Side-chain swaps in a nanobody against a DsrE/DsrF family protein

The surface covered by this nanobody spans helices, strands and loops of an intracellular sulfur oxidation DsrE/DsrF family protein from Pseudomonadota. It is chemically mixed, with acidic and basic side chains lying among nonpolar ones.

The target sequence is: MTQDTQRPTLKVILHAPTAEAFERARSNATNLKRAAPDADVRIVANAQAVAAALDTAPSDLDALTWVCPNTLSRIGRDNREPLEVLDGPAVIEMARMQQAGWIYIRA

The starting nanobody is: QLQLVESGGGLVQPGGSLRLSCEASGFTLSDYEAYWYRQAPGKQRELVAIITSSGSTYYADSVKGRFTISRDNAKNTVYLQMNSLRPEDTAIYYCVTRPAHIIFGDKYWGKGTPVTVSS

The two are predicted to dock like this:
Amino acid sequence: MTQDTQRPTLKVILHAPTAEAFERARSNATNLKRAAPDADVRIVANAQAVAAALDTAPSDLDALTWVCPNTLSRIGRDNREPLEVLDGPAVIEMARMQQAGWIYIRA
Amino acid sequence: QLQLVESGGGLVQPGGSLRLSCEASGFTLSDYEAYWYRQAPGKQRELVAIITSSGSTYYADSVKGRFTISRDNAKNTVYLQMNSLRPEDTAIYYCVTRPAHIIFGDKYWGKGTPVTVSS
Repeated sequence: MTQDTQRPTLKVILHAPTAEAFERARSNATNLKRAAPDADVRIVANAQAVAAALDTAPSDLDALTWVCPNTLSRIGRDNREPLEVLDGPAVIEMARMQQAGWIYIRA
Repeated sequence: QLQLVESGGGLVQPGGSLRLSCEASGFTLSDYEAYWYRQAPGKQRELVAIITSSGSTYYADSVKGRFTISRDNAKNTVYLQMNSLRPEDTAIYYCVTRPAHIIFGDKYWGKGTPVTVSS
């Protein structure tokens, strides 16, 4: 089953609530994967970062990027592939992730 | 009983190709994210590729353009097509899954299939 290495696998939420934070979150994700290649990294965008994610050119990081469905509805926009959509509001999803051992970092 | 059965590993020359398969039983793989990880002797385990339940893919920089992750939901199977193999691709390759709707859920790991790339 699961085989541990010399240190535990990191699970990290990179939270972006603004367009500026979204760009930093993408840089942080790249840095984290370089430093910890087995890390489980997700960018979570809400508020103004959702529009930024939709408007940004497609990136390798898009499959790791999760947008808040409530924000999509509020701004009247459809998601673009391959961005992922959270099952519910970003605040509750991030809280549940933290209860499951994810480390929260505000980008 | 939930199982992940990996196959397709083996010995291959540099420049060669292999296709790894990961057949799931006891659950519907289409409701899950699937991953390939690898670990070479004496090195940290590393993420190789992700395919989400919606079909979005991610690749580590070291394998982009050479490896392709895919899914056949009818066969409940995830694949890793590995082309232009190099000696540094030598590792045990692990199929890994997590429920798509519970992004904080624990990952479930297969036993691994060894791949050796050498002349």

All structures here are predicted by computer, and every outcome comes from scoring the modelled interface, with nothing measured. Residues are numbered sequentially along each chain, without an antibody numbering scheme. Each round compares a variant with the baseline, the best design so far. The first baseline is the starting nanobody, which has no reliable placement on the target.

Round 1 makes two swaps in the binder's CDR3, D106T/Y108F, and the variant is inferior by the score. The pair removes a negative charge and an aromatic hydroxyl. Neither design is placed with confidence, so contacts cannot explain the decline, and both swaps are dropped.

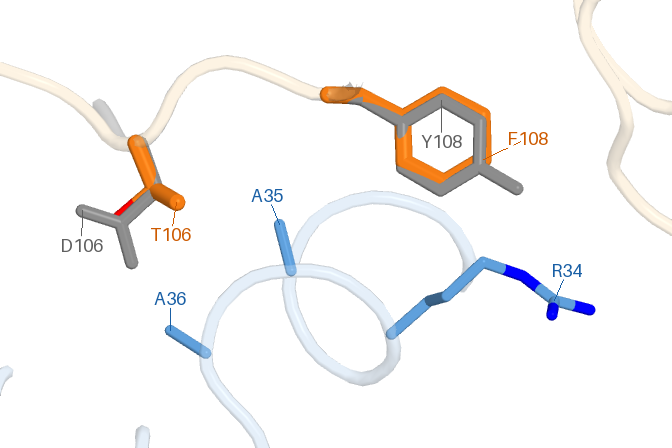
D106T/Y108F is shown near target Arg34, Ala35 and Ala36, with the old binder laid onto the new pose, old side chains in gray, new ones in orange and target residues in blue. Only one of the repeated predictions is pictured each time, with dashes for its possible hydrogen bonds; some don't hold up in repeat predictions, and the text doesn't count them.

In round 2, Y108V is predicted to be neutral. The small, branched valine that replaces the ring makes no consistent contact with the target, which suggests that this position contributes little here. The baseline keeps Tyr108.

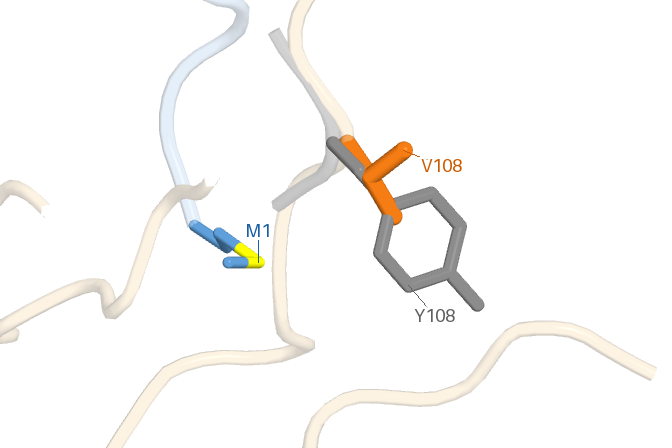
Y108V is shown with target Met1.

Round 3 tries E33D in CDR1, and the prediction is deleterious. Aspartate keeps the negative charge but holds it one methylene closer to the backbone. With no dependable pose for either design, it is unclear whether the shorter reach is responsible.

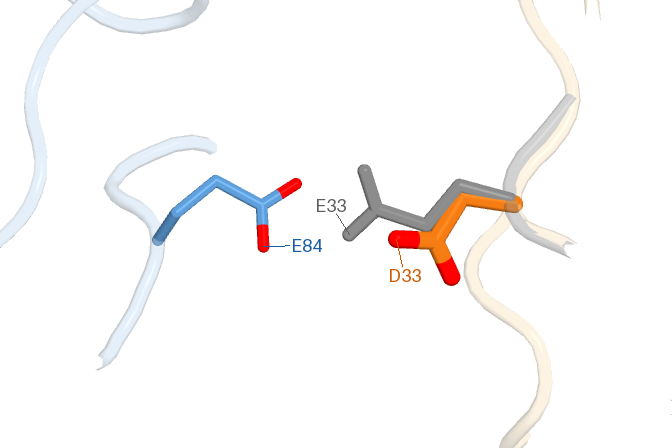
E33D appears with target Glu84, the old binder laid onto the new pose.

At the same position, E33W in round 4 is inferior by the score. A bulky indole replaces the flexible acid, and the binder's placement remains too uncertain to supply a reason. The binder retains Glu33.

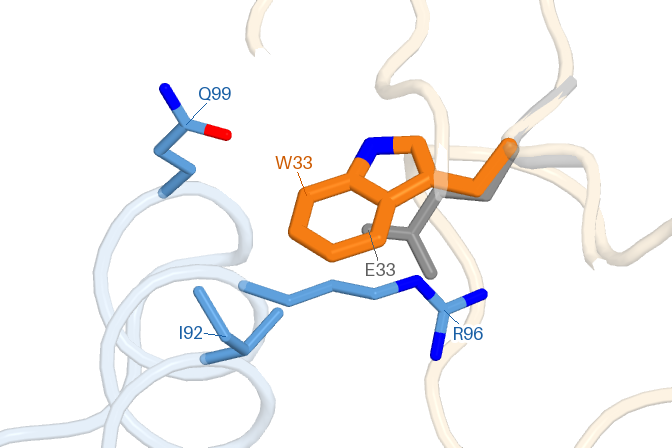
E33W appears with target Ile92, Arg96 and Gln99, the old binder laid onto the new pose.

Round 5 moves to CDR2 with I50Q, which is predicted to be deleterious. The swap exchanges a branched hydrocarbon for a polar amide, but there are no trustworthy contacts to interpret. The starting sequence is still the baseline.

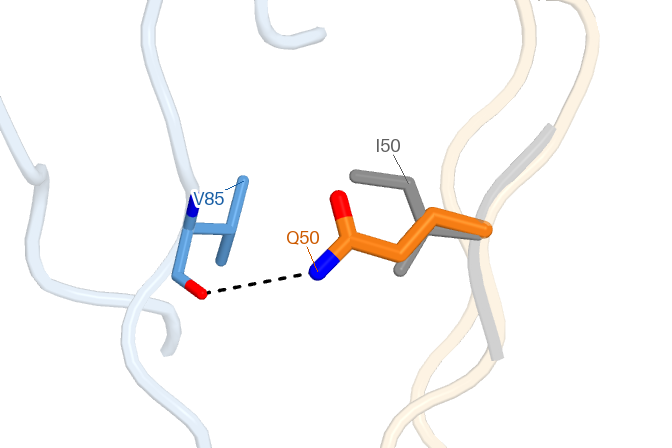
I50Q is drawn with target Val85, the old binder superimposed on the new pose.

S56I, the CDR2 swap of round 6, is far superior by the score. The serine design had no settled position, whereas the variant has a defined pose in which Ile56 rests against target Pro82. A proline ring offers a nonpolar face that suits isoleucine better than a small hydroxyl side chain, and this contact plausibly helps anchor the binder. The variant becomes the baseline.

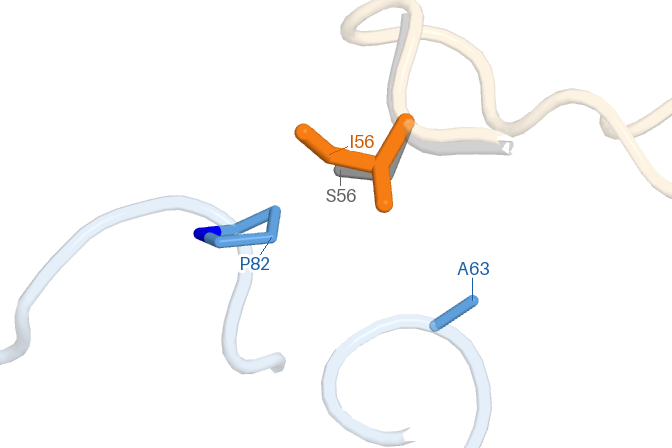
S56I is drawn with target Ala63 and Pro82, the old binder superimposed on the new pose.

Round 7 tests I50L/K107D, a combination predicted to be strongly deleterious. In the baseline, binder Ile50 only grazes target Leu64, while Lys107 in CDR3 forms a salt bridge with target Asp40. The variant can no longer be placed reliably. Putting an acid opposite Asp40 is a likely cause, although the two swaps are not tested separately. Neither is kept.

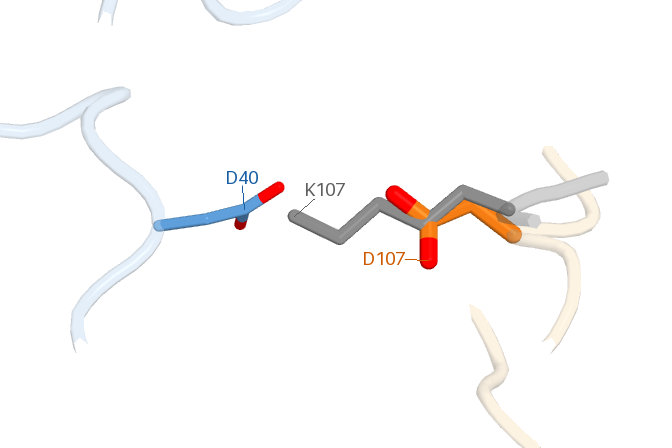
The K107D swap is shown with target Asp40.

With Y58L in CDR2, round 8 gives a design that is far inferior by the score. Binder Tyr58 lies against target Lys33 and Asp60, and with leucine the pose becomes uncertain. In this baseline, the broad ring may provide support that the smaller side chain does not replace. Tyrosine stays.

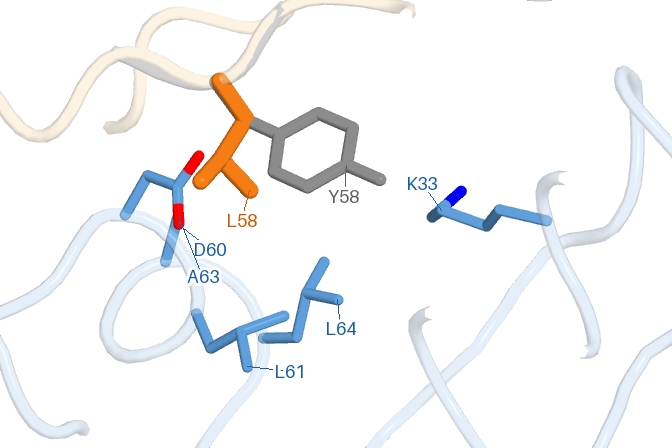
Y58L is laid onto the earlier pose beside target Lys33, Asp60, Leu61, Ala63 and Leu64.

Round 9 introduces H101G in CDR3 and is predicted to be highly deleterious. Binder His101 both hydrogen bonds to target Glu84 and packs against it, while the glycine variant has no well-defined placement. Glycine removes a hydrogen bond donor suited to a carboxylate and also loosens the backbone, and either effect could matter. The swap is discarded.

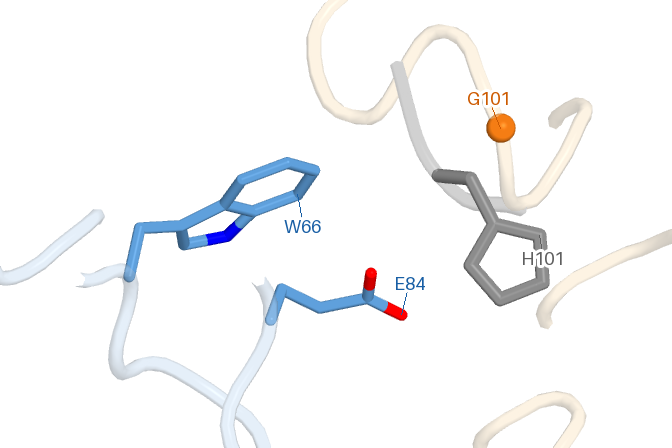
H101G is laid onto the earlier pose beside target Trp66 and Glu84.

The score ranks I103M, in round 10, as far inferior. Ile103 of CDR3 nestles against target Arg42, Trp66, Leu86 and Met97, and its backbone hydrogen bonds to Arg42. Methionine is also hydrophobic, yet it leaves the pose unresolved. This patch seems to favor the compact, branched shape of isoleucine over a longer, more flexible chain, and Ile103 remains.

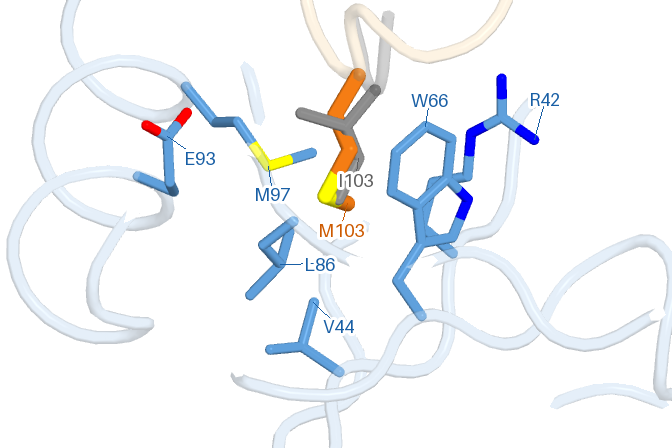
I103M is shown among target Arg42, Val44, Trp66, Leu86, Glu93 and Met97.

Round 11 changes the next residue with F104G, which is predicted to be beneficial. Binder Phe104 contacts target Arg96, Met97, Ala100 and Trp102, whereas glycine merely brushes Trp102. Lost packing does not itself explain an improvement. The ring may have been an awkward fit, or glycine may let the loop settle more comfortably. The new baseline carries Ile56 and Gly104.

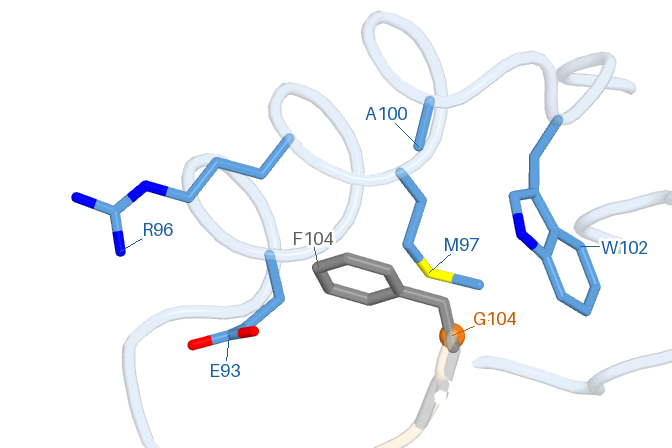
F104G is shown with target Glu93, Arg96, Met97, Ala100 and Trp102.

For T57R/H101L in round 12, the prediction is strongly deleterious. Beforehand, Thr57 in CDR2 makes only marginal contact with target Asp60, and binder His101 hydrogen bonds to target Glu84. Afterward, the placement is unreliable. Leucine cannot supply that hydrogen bond, an explanation consistent with round 9, but the new arginine may share responsibility. Both swaps are set aside.

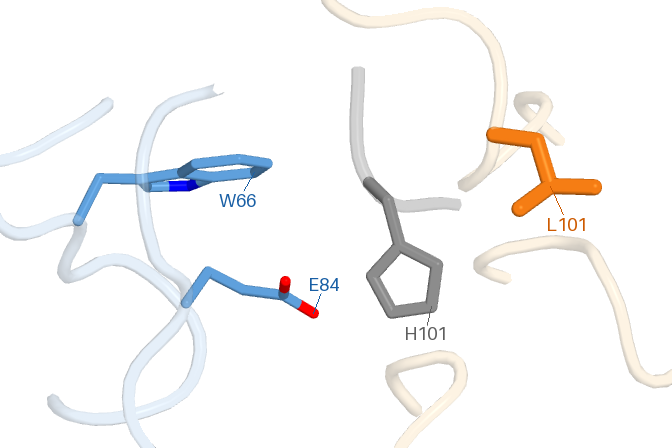
The H101L swap is overlaid on the earlier pose with target Trp66 and Glu84.

Round 13 makes Y35L in CDR1, and the result is far inferior by the score. Binder Tyr35 has only a glancing contact with target Arg42, yet the leucine variant lacks a credible pose. So light a contact hardly accounts for the loss. The tyrosine, which is retained, may instead support the nanobody's own binding loops.

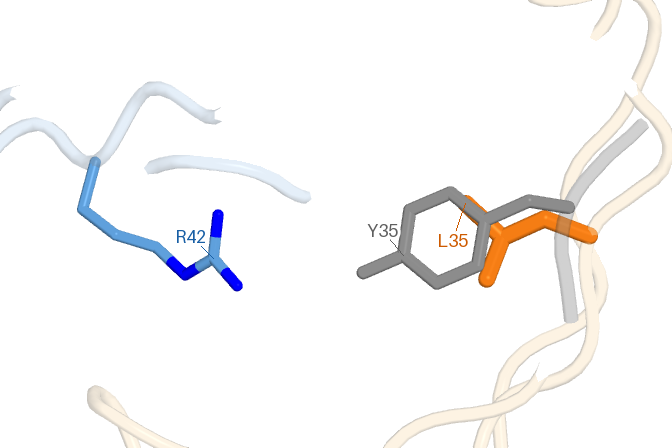
Y35L is drawn with target Arg42.

In round 14, Y58R is predicted to be highly deleterious. Tyrosine's packing against target Lys33 and Asp60 gives way to an uncertain pose. Arginine could in principle pair with Asp60, but it would also bring positive charge toward Lys33 and remove a flat ring surface. A nearby acid is apparently not enough to favor it, and the baseline is unchanged.

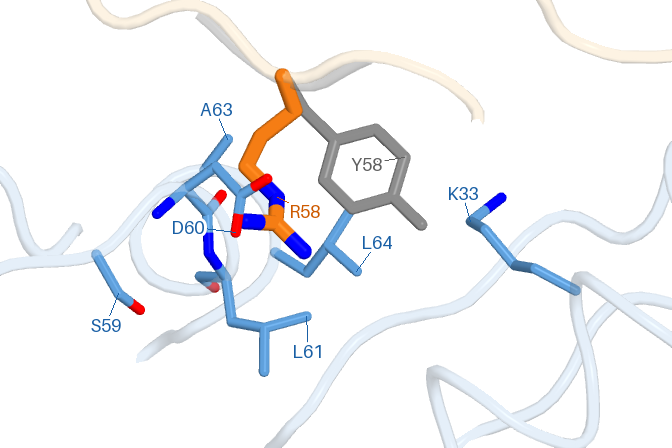
Y58R is overlaid on the earlier pose with target Lys33, Ser59, Asp60, Leu61, Ala63 and Leu64.

Round 15 tries I103R, which is far inferior by the score. Arginine still lies against target Trp66, and it now contacts and forms a salt bridge with target Glu84. However, it gives up isoleucine's packing with target Arg42, Leu86 and Met97, along with the backbone hydrogen bond. Elsewhere, binder Tyr35 gains a hydrogen bond to target Arg42 and binder Tyr58 reaches target Leu64, but binder His101 loses its bond to Glu84. The arginine appears to take over histidine's partner while leaving the nonpolar patch poorly covered, and it is not kept.

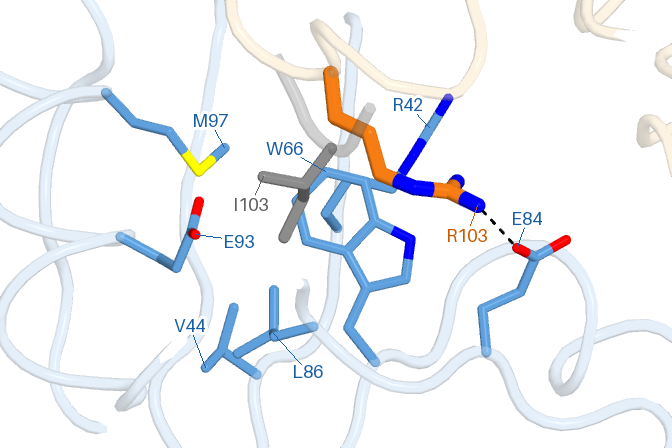
I103R is shown among target Arg42, Val44, Trp66, Glu84, Leu86, Glu93 and Met97.

Y58I follows in round 16 and is predicted to be strongly deleterious. Isoleucine keeps the contact with target Asp60 but loses target Lys33, and the whole binder shifts. The salt bridge from binder Glu33 to target Arg42 disappears, as do the hydrogen bond from binder Arg45 to target Thr9 and the backbone bond between binder Leu47 and target Pro37. A side chain that branches next to the backbone may fit badly here, with consequences across the interface. The baseline stands.

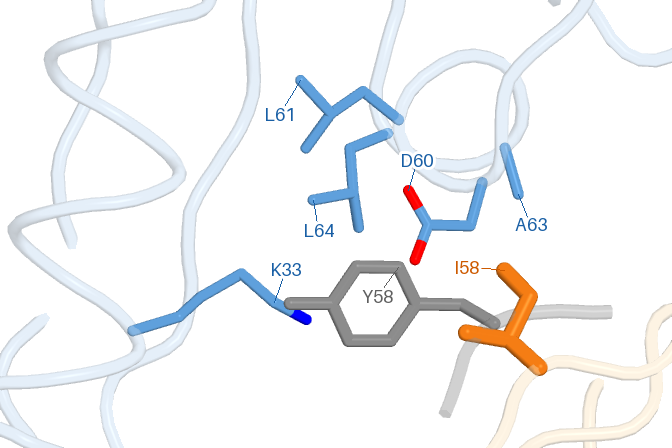
Y58I appears with target Lys33, Asp60, Leu61, Ala63 and Leu64.

Round 17 reverses a CDR3 charge with R98E, and by the score it is far inferior. Binder Arg98 forms a salt bridge with target Asp40 while sitting close to the positive target Arg42. Glutamate pairs with Arg42 instead, but that residue loses its salt bridge to binder Glu33 and its hydrogen bond to the Ile103 backbone, and now has the binder's positive Lys107 nearby. At target Asp38, packing by binder Gln44 replaces that by binder Tyr37. Relieving one repulsion seems to upset a larger network, and Arg98 stays.

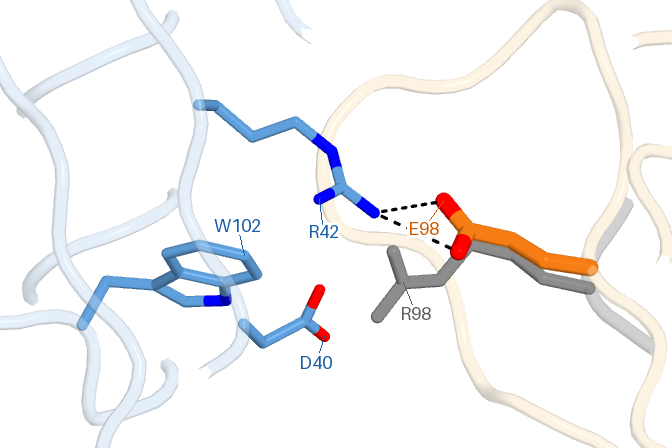
R98E appears with target Asp40, Arg42 and Trp102.

Round 18 combines Y58L/G104A, and the pair is predicted to be beneficial. Binder Leu58 keeps tyrosine's contacts with target Lys33 and Asp60 and adds target Leu61, Ala63 and Leu64. Binder Ala104 sits against target Met97 and Trp102, where glycine only skimmed the tryptophan, and binder Gln44 gains packing with target Asp38. Both swaps plausibly improve the nonpolar fit, but neither is tested alone on this baseline, so the credit belongs to the pair. Y58L was far inferior in round 8, when position 104 held phenylalanine, which suggests that its value depends on the rest of the interface. Both swaps are kept.

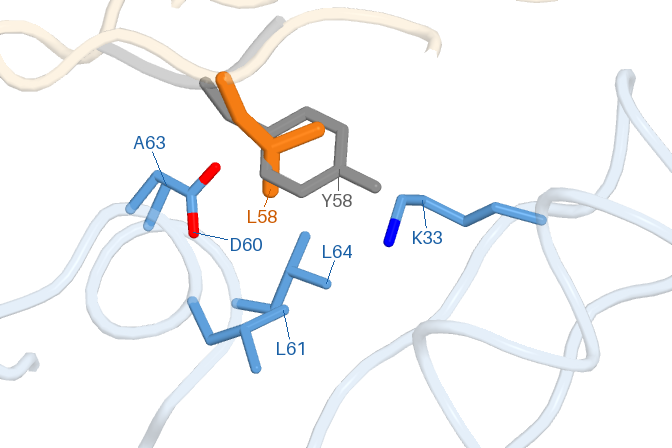
The Y58L swap is shown with target Lys33, Asp60, Leu61, Ala63 and Leu64.

The best design of the series is therefore S56I/Y58L/F104A relative to the start. It is far superior to the start by the score, and its interface is predicted with confidence.

Its sequence is: QLQLVESGGGLVQPGGSLRLSCEASGFTLSDYEAYWYRQAPGKQRELVAIITSSGITLYADSVKGRFTISRDNAKNTVYLQMNSLRPEDTAIYYCVTRPAHIIAGDKYWGKGTPVTVSS

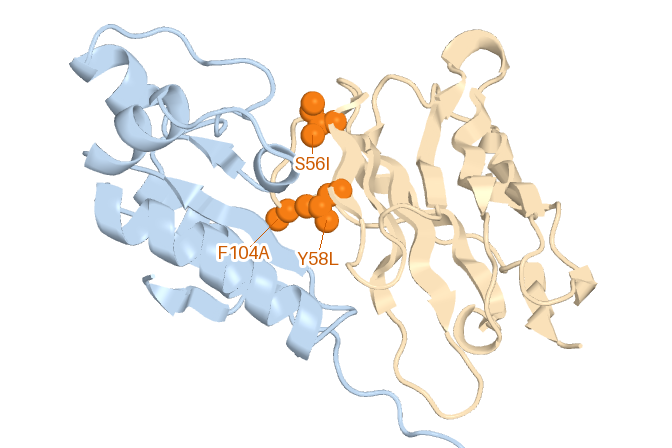
The whole final complex is shown with the target in pale blue, the binder in pale orange and the side chains that differ from the start as orange spheres.

On this target, the predictions favor nonpolar side chains of closely matched size and shape. Binder Ile103 covers the patch around target Trp66, Leu86 and Met97, and binder Ile56 meets target Ala63 and Pro82. Position 104 does better with a small residue beside target Trp102 than with phenylalanine. Position 58 is best filled by a side chain that reaches both target Lys33 and Asp60, either tyrosine or, in company with Ala104, leucine.

The favored designs also preserve a polar network. Binder Glu33 pairs with target Arg42, binder Arg98 and Lys107 pair with target Asp40, and binder His101 hydrogen bonds to target Glu84. The framework contributes in the final model too, although no round tests it: its Gln44 hydrogen bonds to target Arg7 and Asp38, its Glu46 and Leu47 engage target Pro37, and its Asp61 and Lys64 form salt bridges with target Arg34 and Asp60, respectively.

The predictions argue against acids facing target Asp40 and against removing the binder's hydrogen bond donor at 101 or its ring at 35. They also disfavor arginine at binder positions 58 and 103, and even hydrophobic replacements of a different shape, such as isoleucine at 58 or methionine at 103. A new salt bridge is a poor trade here when it takes a target residue away from the partners it already has.